Tuning a nanobody against a BRCT domain

The target is a BRCT domain of DNA topoisomerase 2-binding protein 1-A from Xenopus laevis.

Target sequence: SKEETLKERRFQLSSLDPQERIDYSQLIEELGGVVIEKQCFDPSCTHIVVGHPLRNEKYLASMAAGKWVLHRSYLEACRAAKRFIQEEDYEW

Starting nanobody, numbered sequentially along the chain: QVQLQESGGGLVQPGGSLRLSCAASGTTSRLYFMGWYRQAPGKERELVASIAKRDTTVYAESVEGRFTISRDNVKNTLYLQMNSLKPEDTAMYYCRDLFTDSWGQGTQVTVSS

In silico complex, binder last:
């Protein structure tokens, strides 16, 4: 699985409003993750968190091959737990 | 479009219990990613409990062991059982569908002697 190769959690955020993006970026950094600010897909990411349903799911899926593609609820749960939690149940 | 309506709030003494309900209606909600949030006067809204696919739950430390989130997909309803209530639990409680980013209007919980 992805866990054996991951030493650093690198997040891209997609389809979030500006305030959510700021808030989730701050949260990710507080928990020890890295936020990639690049607007387009960055293959160095390990996680992509999507805030709203995407019309281009096929495009995102192809870009995210081998990456966690997660619902925003993942980060909300991480906030409550004060740590990065297991990703599996928060996948699209 | 999902619509969420909370109920079950009220005035209760410390040590008491309340059960909040959030009825979901609309054509898109599956209740897969749901949360209860609360906002006390002068404070930011905070997640209290969440439930994800396959009933994975996460709780804020301040309520763990006292609150239980659950859902009934037949009734399309989300619940928050609140036991051993403390004055610090006084807040407006909101249901949120995290998939559609929809919020209910809130239900007030007041814990006072």
């Amino acid at each position: 699985s992805k866990e054996e190769t991951l030493k650093e959690r690198r997040f891209q955020l997609s389809s979030l409003d500006p305030q959510e993006r700021i808030d989730y970026s701050q949260l990710i950094e507080e928990l020890g993750g890295v936020v990639i600010e690049k607007q387009c897909f960055d293959p160095s990411c390990t996680h992509i968190v999507v805030g709203h349903p995407l019309r281009n799911e096929k495009y995102l899926a192809s870009m995210a091959a081998g990456k966690w593609v997660l619902h925003r609820s993942y980060l909300e749960a991480c906030r409550a737990a004060k740590r990065f939690i297991q990703e599996e149940d928060y996948e699209w | 479009q999902v619509q969420l309506q909370e109920s079950g709030g009220g005035l209760v003494q410390p040590g008491g219990s309340l059960r909040l309900s959030c009825a979901a209606s609309g054509t898109t909600s599956r209740l897969y990613f749901m949360g209860w949030y609360r906002q006390a006067p002068g404070k930011e809204r905070e997640l209290v409990a969440s439930i994800a696919k396959r009933d994975t739950t996460v709780y804020a430390e301040s309520v763990e062991g006292r609150f239980t989130i659950s859902r009934d997909n037949v009734k399309n309803t989300l619940y928050l059982q609140m036991n051993s209530l403390k004055p610090e639990d006084t807040a407006m409680y909101y249901c949120r569908d995290l998939f559609t980013d929809s919020w209910g209007q809130g239900t007030q919980v007041t814990v006072s002697s």

All structures here, and the effects judged from their interfaces, are computed rather than measured.

1. The binder's T56 hydrogen-bonds to target D89, and its V58 rests against target A77 and A81. Suppose we swap T to W at position 56 and V to D at position 58. Would predicted binding be poorer? Yes, far poorer, so the parent sequence stays. No reliable pose emerges. Extra bulk or a charge beside the alanines could be responsible.

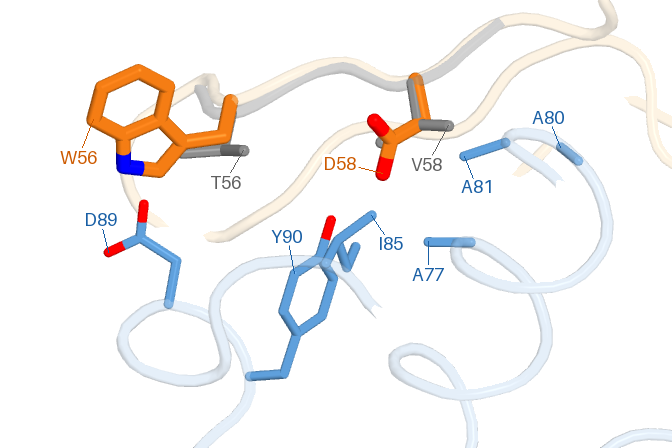
T to W at position 56 and V to D at position 58, overlaid on the parent's pose, with old side chains gray, new ones orange and target residues, including A77, A81 and D89, blue. Here and below, any dashes link polar atoms that lie close in one sampled model; the text goes by what most predictions agree on, which may be fewer bonds.

2. Binder R54 forms salt bridges with target E88 and D89, while binder D101 pairs with target R72. Would R to E at position 54 plus D to R at position 101 be a gain or a loss? A large predicted loss, and both are dropped. The binder's placement becomes uncertain, plausibly because the reversals bring like charges together.

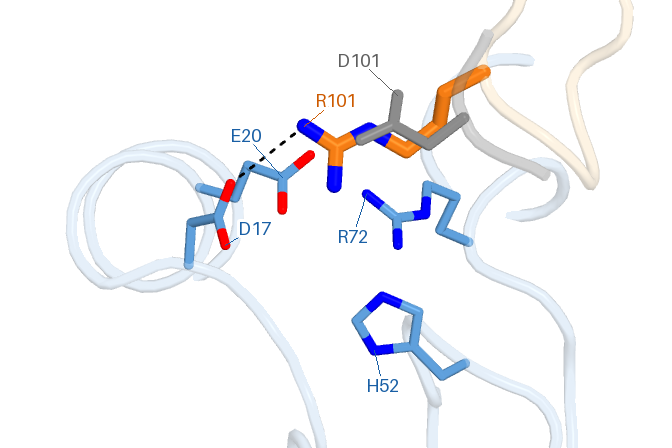
D to R at position 101, near target E20 and R72.

3. Besides pairing with target R72, binder D101 sits near the target's similarly charged E20. Should Y replace it for affinity maturation, a swap of D to Y at position 101? No; it seems to undermine predicted binding. There is no dependable pose to inspect, but the ring may be too bulky here.

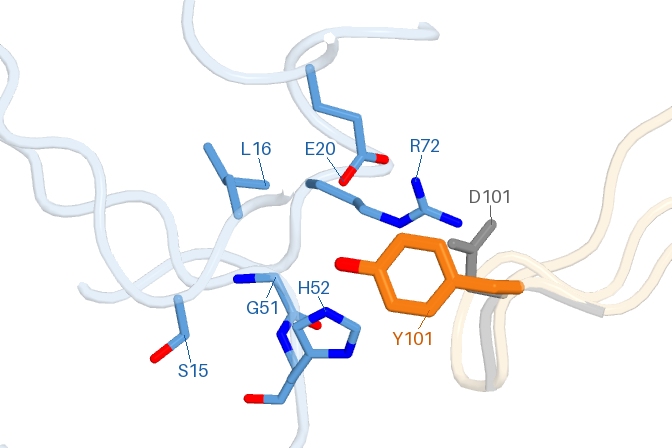
D to Y at position 101, near target E20, H52 and R72.

4. Suppose the only swap is R to N at position 54, where the arginine bridges target E88 and D89. Would the binder fare worse? Yes, far worse in the prediction, so arginine stays. The model finds no convincing pose, suggesting that the long, positive side chain anchors the binder to this acidic patch.

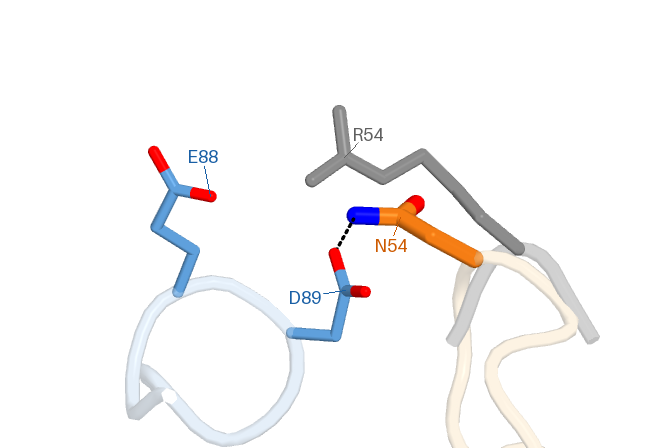
R to N at position 54, near target E88 and D89.

5. Binder K53 hydrogen-bonds to the backbone of target E91, beside the salt bridges of binder R54. Would K to R at position 53 with R to E at position 54 help or hurt? The pair is predicted to hurt badly and is discarded. The pose is unresolved, and glutamate facing two target acids is the likelier cause.

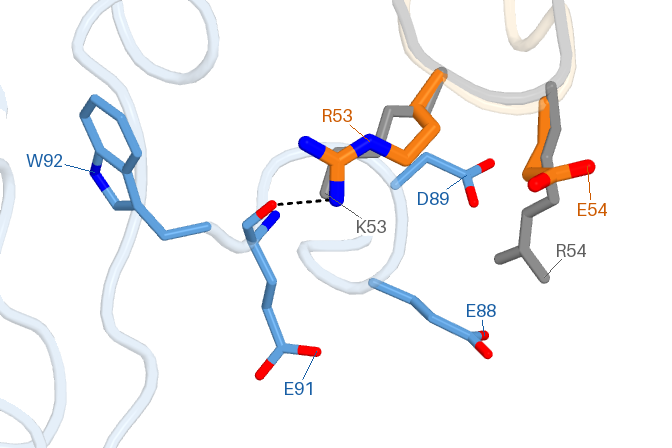
K to R at position 53 and R to E at position 54, near target E88, D89 and E91.

6. Binder F99 lies against target P53 and W92. Should F to W at position 99 go forward? No; it is expected to weaken binding. The tryptophan still meets target W92 but trades P53 for H71, and its larger ring may fit less comfortably.

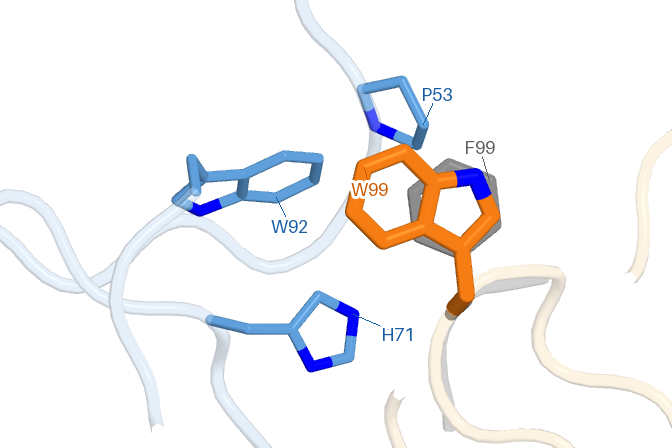
F to W at position 99, near target P53, H71 and W92.

7. Binder F33 touches target H71, S73 and Y90, and binder F99 touches target P53 and W92. Suppose we swap F to N at position 33 and F to M at position 99. Would binding suffer? No, it is predicted to improve, and this becomes the parent sequence. The asparagine hydrogen-bonds to target H71 and S73, while the methionine settles against H71 and W92. Polar bonding or a more flexible fit could explain the gain.

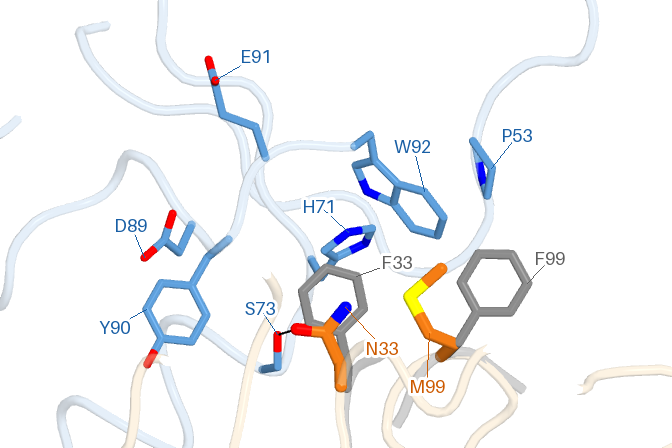
F to N at position 33 and F to M at position 99, near target H71, S73 and W92.

8. Binder D101 now leans on target R72 without a salt bridge, still close to target E20. Would D to N at position 101 be a gain or a loss? A predicted gain, and it joins the parent sequence. The R72 contact survives, though binder K53 loses its hydrogen bond to target E91. In this sequence, the similarly sized, neutral amide may help by easing repulsion from E20.

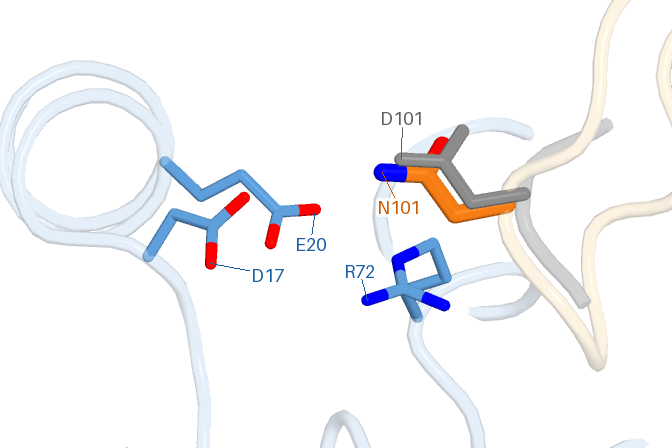
D to N at position 101, near target E20 and R72.

9. Binder R54 bridges target E88 and D89. Binder L98 contacts target R72, S73 and E76, with a backbone hydrogen bond to R72. Should R to V at position 54 and L to F at position 98 be kept? No; modelled binding falls sharply. Phenylalanine preserves leucine's contacts, but valine merely rests on D89. The lost salt bridges probably dominate, despite a new one between binder R96 and target E20.

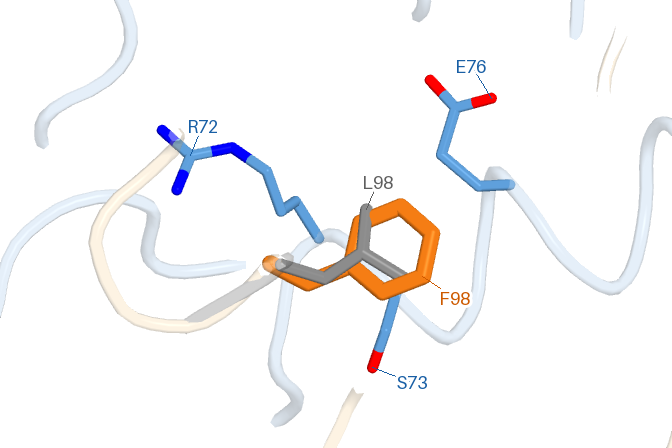
L to F at position 98, near target R72, S73 and E76.

10. In the parent sequence, N33 hydrogen-bonds to target S73 and K53 lies against target D89. Suppose we swap N to F at position 33 and K to R at position 53. Would this be a poorer binder? Yes, by prediction, so neither stays. The ring regains target H71 and Y90 but cannot make the hydrogen bond. The arginine only grazes D89, which binder A52 also stops touching. Either swap could be at fault.

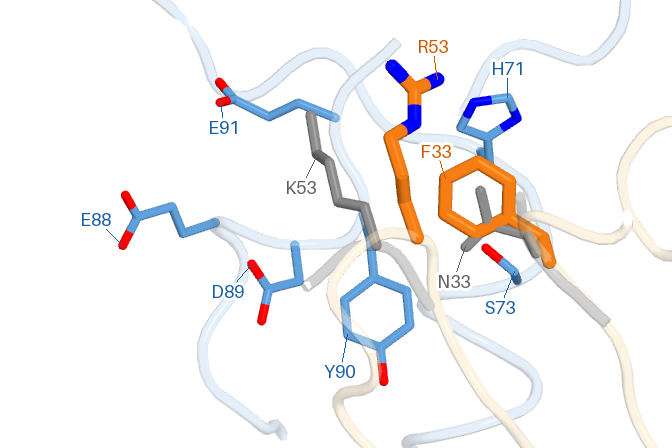
N to F at position 33 and K to R at position 53, near target S73, D89 and Y90.

11. Binder N101 rests on target R72. Would N to E at position 101 be a gain or a loss? A large computed loss, so asparagine remains. Glutamate forms a salt bridge with R72 but also brings negative charge near target E20. That repulsion, on a longer side chain, may outweigh the new pairing.

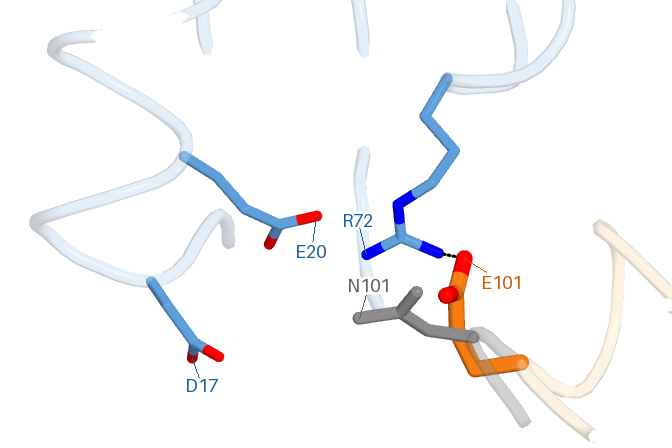
N to E at position 101, near target E20 and R72.

12. Binder V58 contacts target A77 and A81, while binder Y59 just brushes target A80. Should V to L at position 58 and Y to S at position 59 go forward? No; they seem to undermine modelled binding. Leucine meets target A77, A80 and I85, and serine has no lasting contact. Binder N33 gains a hydrogen bond to target H71, but binder R54 loses its packing against target D89. The pair may shift how the binder sits.

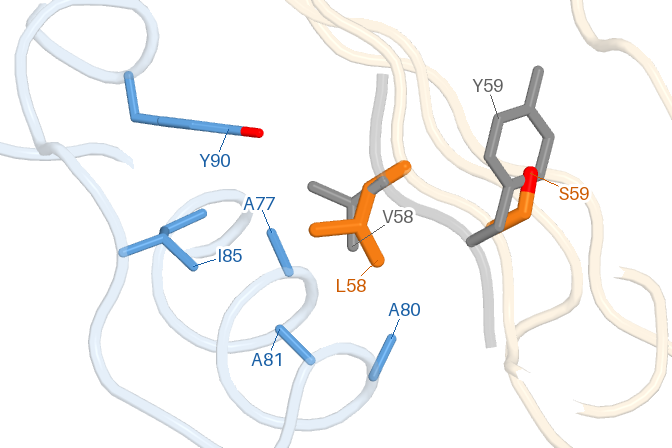
V to L at position 58 and Y to S at position 59, near target A77, A80 and I85.

13. Binder N33 hydrogen-bonds to target S73, and binder S50 scarcely reaches target A77. Suppose we swap N to D at position 33 and S to L at position 50. Would binding be poorer? No, it is predicted to be better, giving a new parent sequence. Aspartate keeps the hydrogen bond, and leucine covers target S73, E76 and A77. Binder K53 regains its bond to target E91, while packing is lost between binder L47 and target A80, and between binder A52 and R54 and target D89. Fuller coverage of the helix may explain the gain, though neither swap is tested alone.

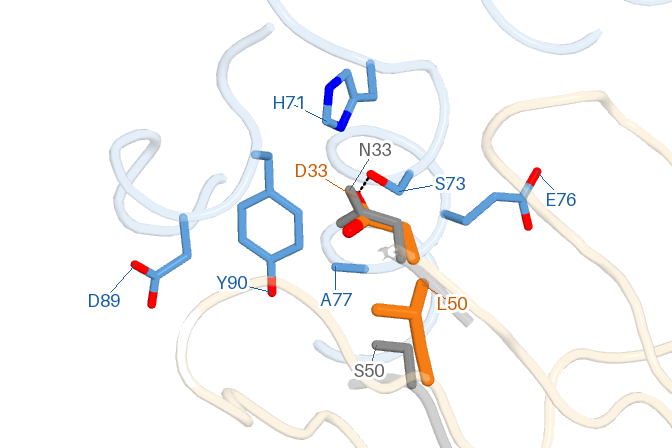
N to D at position 33 and S to L at position 50, near target S73, E76 and A77.

14. Binder M99 touches target H71 and W92 and makes a backbone hydrogen bond to target R72, where binder N101 also rests. Would M to V at position 99 with N to D at position 101 be a gain or a loss? Neither, by prediction, and the parent sequence stands. Valine keeps methionine's contacts, while aspartate returns a charge near target E20. New contacts from binder K53 and R54 to target D89 might offset that.

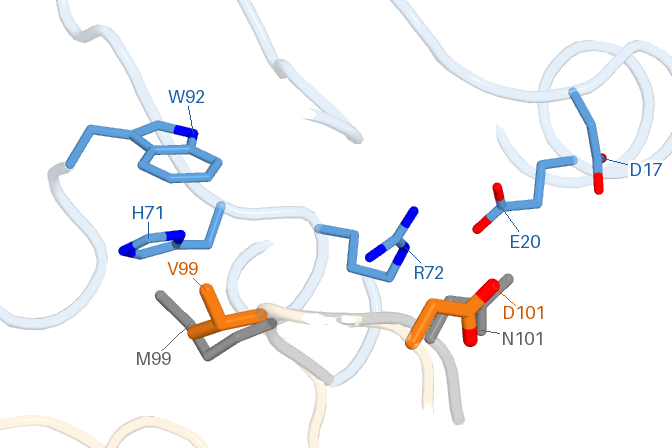
M to V at position 99 and N to D at position 101, near target E20, H71, R72 and W92.

15. Binder Y59 skims target A80, and binder L98 sits against target R72, S73 and E76. Should Y to K at position 59 and L to F at position 98 go into affinity maturation? They are optional; predicted binding seems unaffected, and the parent sequence is retained. Both positions keep their contacts, which may be why. Elsewhere, binder K53 gains a backbone hydrogen bond with target D89, while binder L50 leaves target S73 and binder E61 loses its salt bridge to target K82.

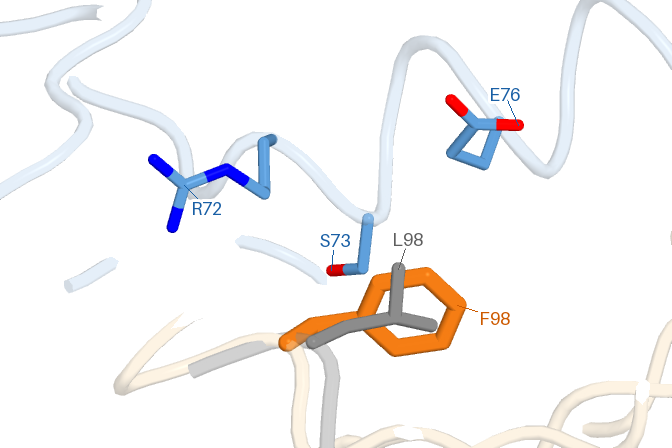
L to F at position 98, near target R72, S73 and E76.

16. Binder V58 touches target A77, and binder L98 lies along target R72, S73 and E76. Would V to Y at position 58 with L to D at position 98 make a poorer binder? Yes, a far poorer one in the model, and both are rejected. No trustworthy pose appears. Tyrosine may crowd the helix, or aspartate may repel E76.

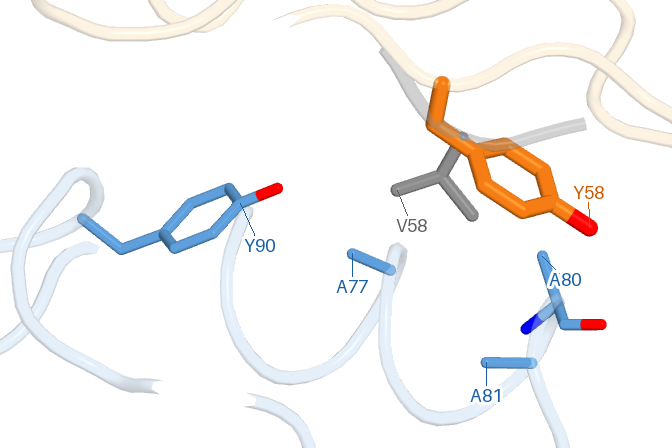
V to Y at position 58, near target A77, A80 and A81.

The best design comes from trial 13. It carries F to D at position 33, S to L at position 50, F to M at position 99 and D to N at position 101. Its interface is confidently modelled, and it is predicted to bind far better than the starting nanobody.

Final sequence: QVQLQESGGGLVQPGGSLRLSCAASGTTSRLYDMGWYRQAPGKERELVALIAKRDTTVYAESVEGRFTISRDNVKNTLYLQMNSLKPEDTAMYYCRDLMTNSWGQGTQVTVSS

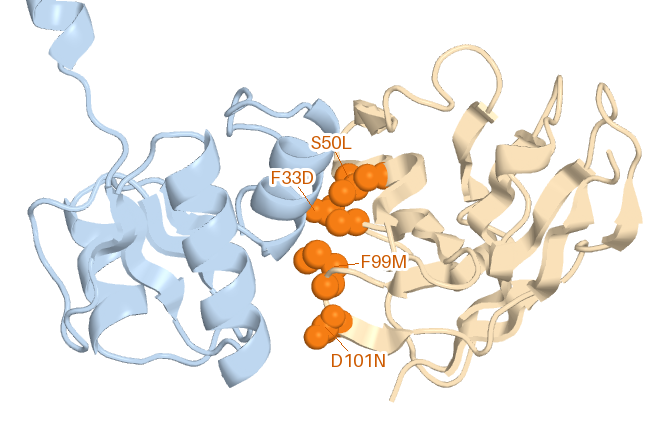
The final complex, with the target pale blue, the binder pale orange and the side chains that differ from the start as orange spheres.

So what does this target want? The predictions favor arginine at binder position 54, facing target E88 and D89, with binder K53 and T56 hydrogen-bonding nearby. Along the target helix from R72 to A77, they favor a small hydrogen-bonding residue at binder position 33 and hydrophobic packing from binder L50, V58 and L98, although that evidence comes from paired swaps. Binder Y37 and R96 also engage target E76, but are never varied.

At binder position 99, methionine or valine appears to suit target H71 and W92. At position 101, compact, neutral asparagine is favored between target E20 and R72, with aspartate tolerated alongside V99. The predictions argue against replacing the binder's R54, against tryptophan at 99, and against tyrosine or glutamate at 101. More tentatively, they disfavor bulk at 56 or 58 and acids at 58 or 98.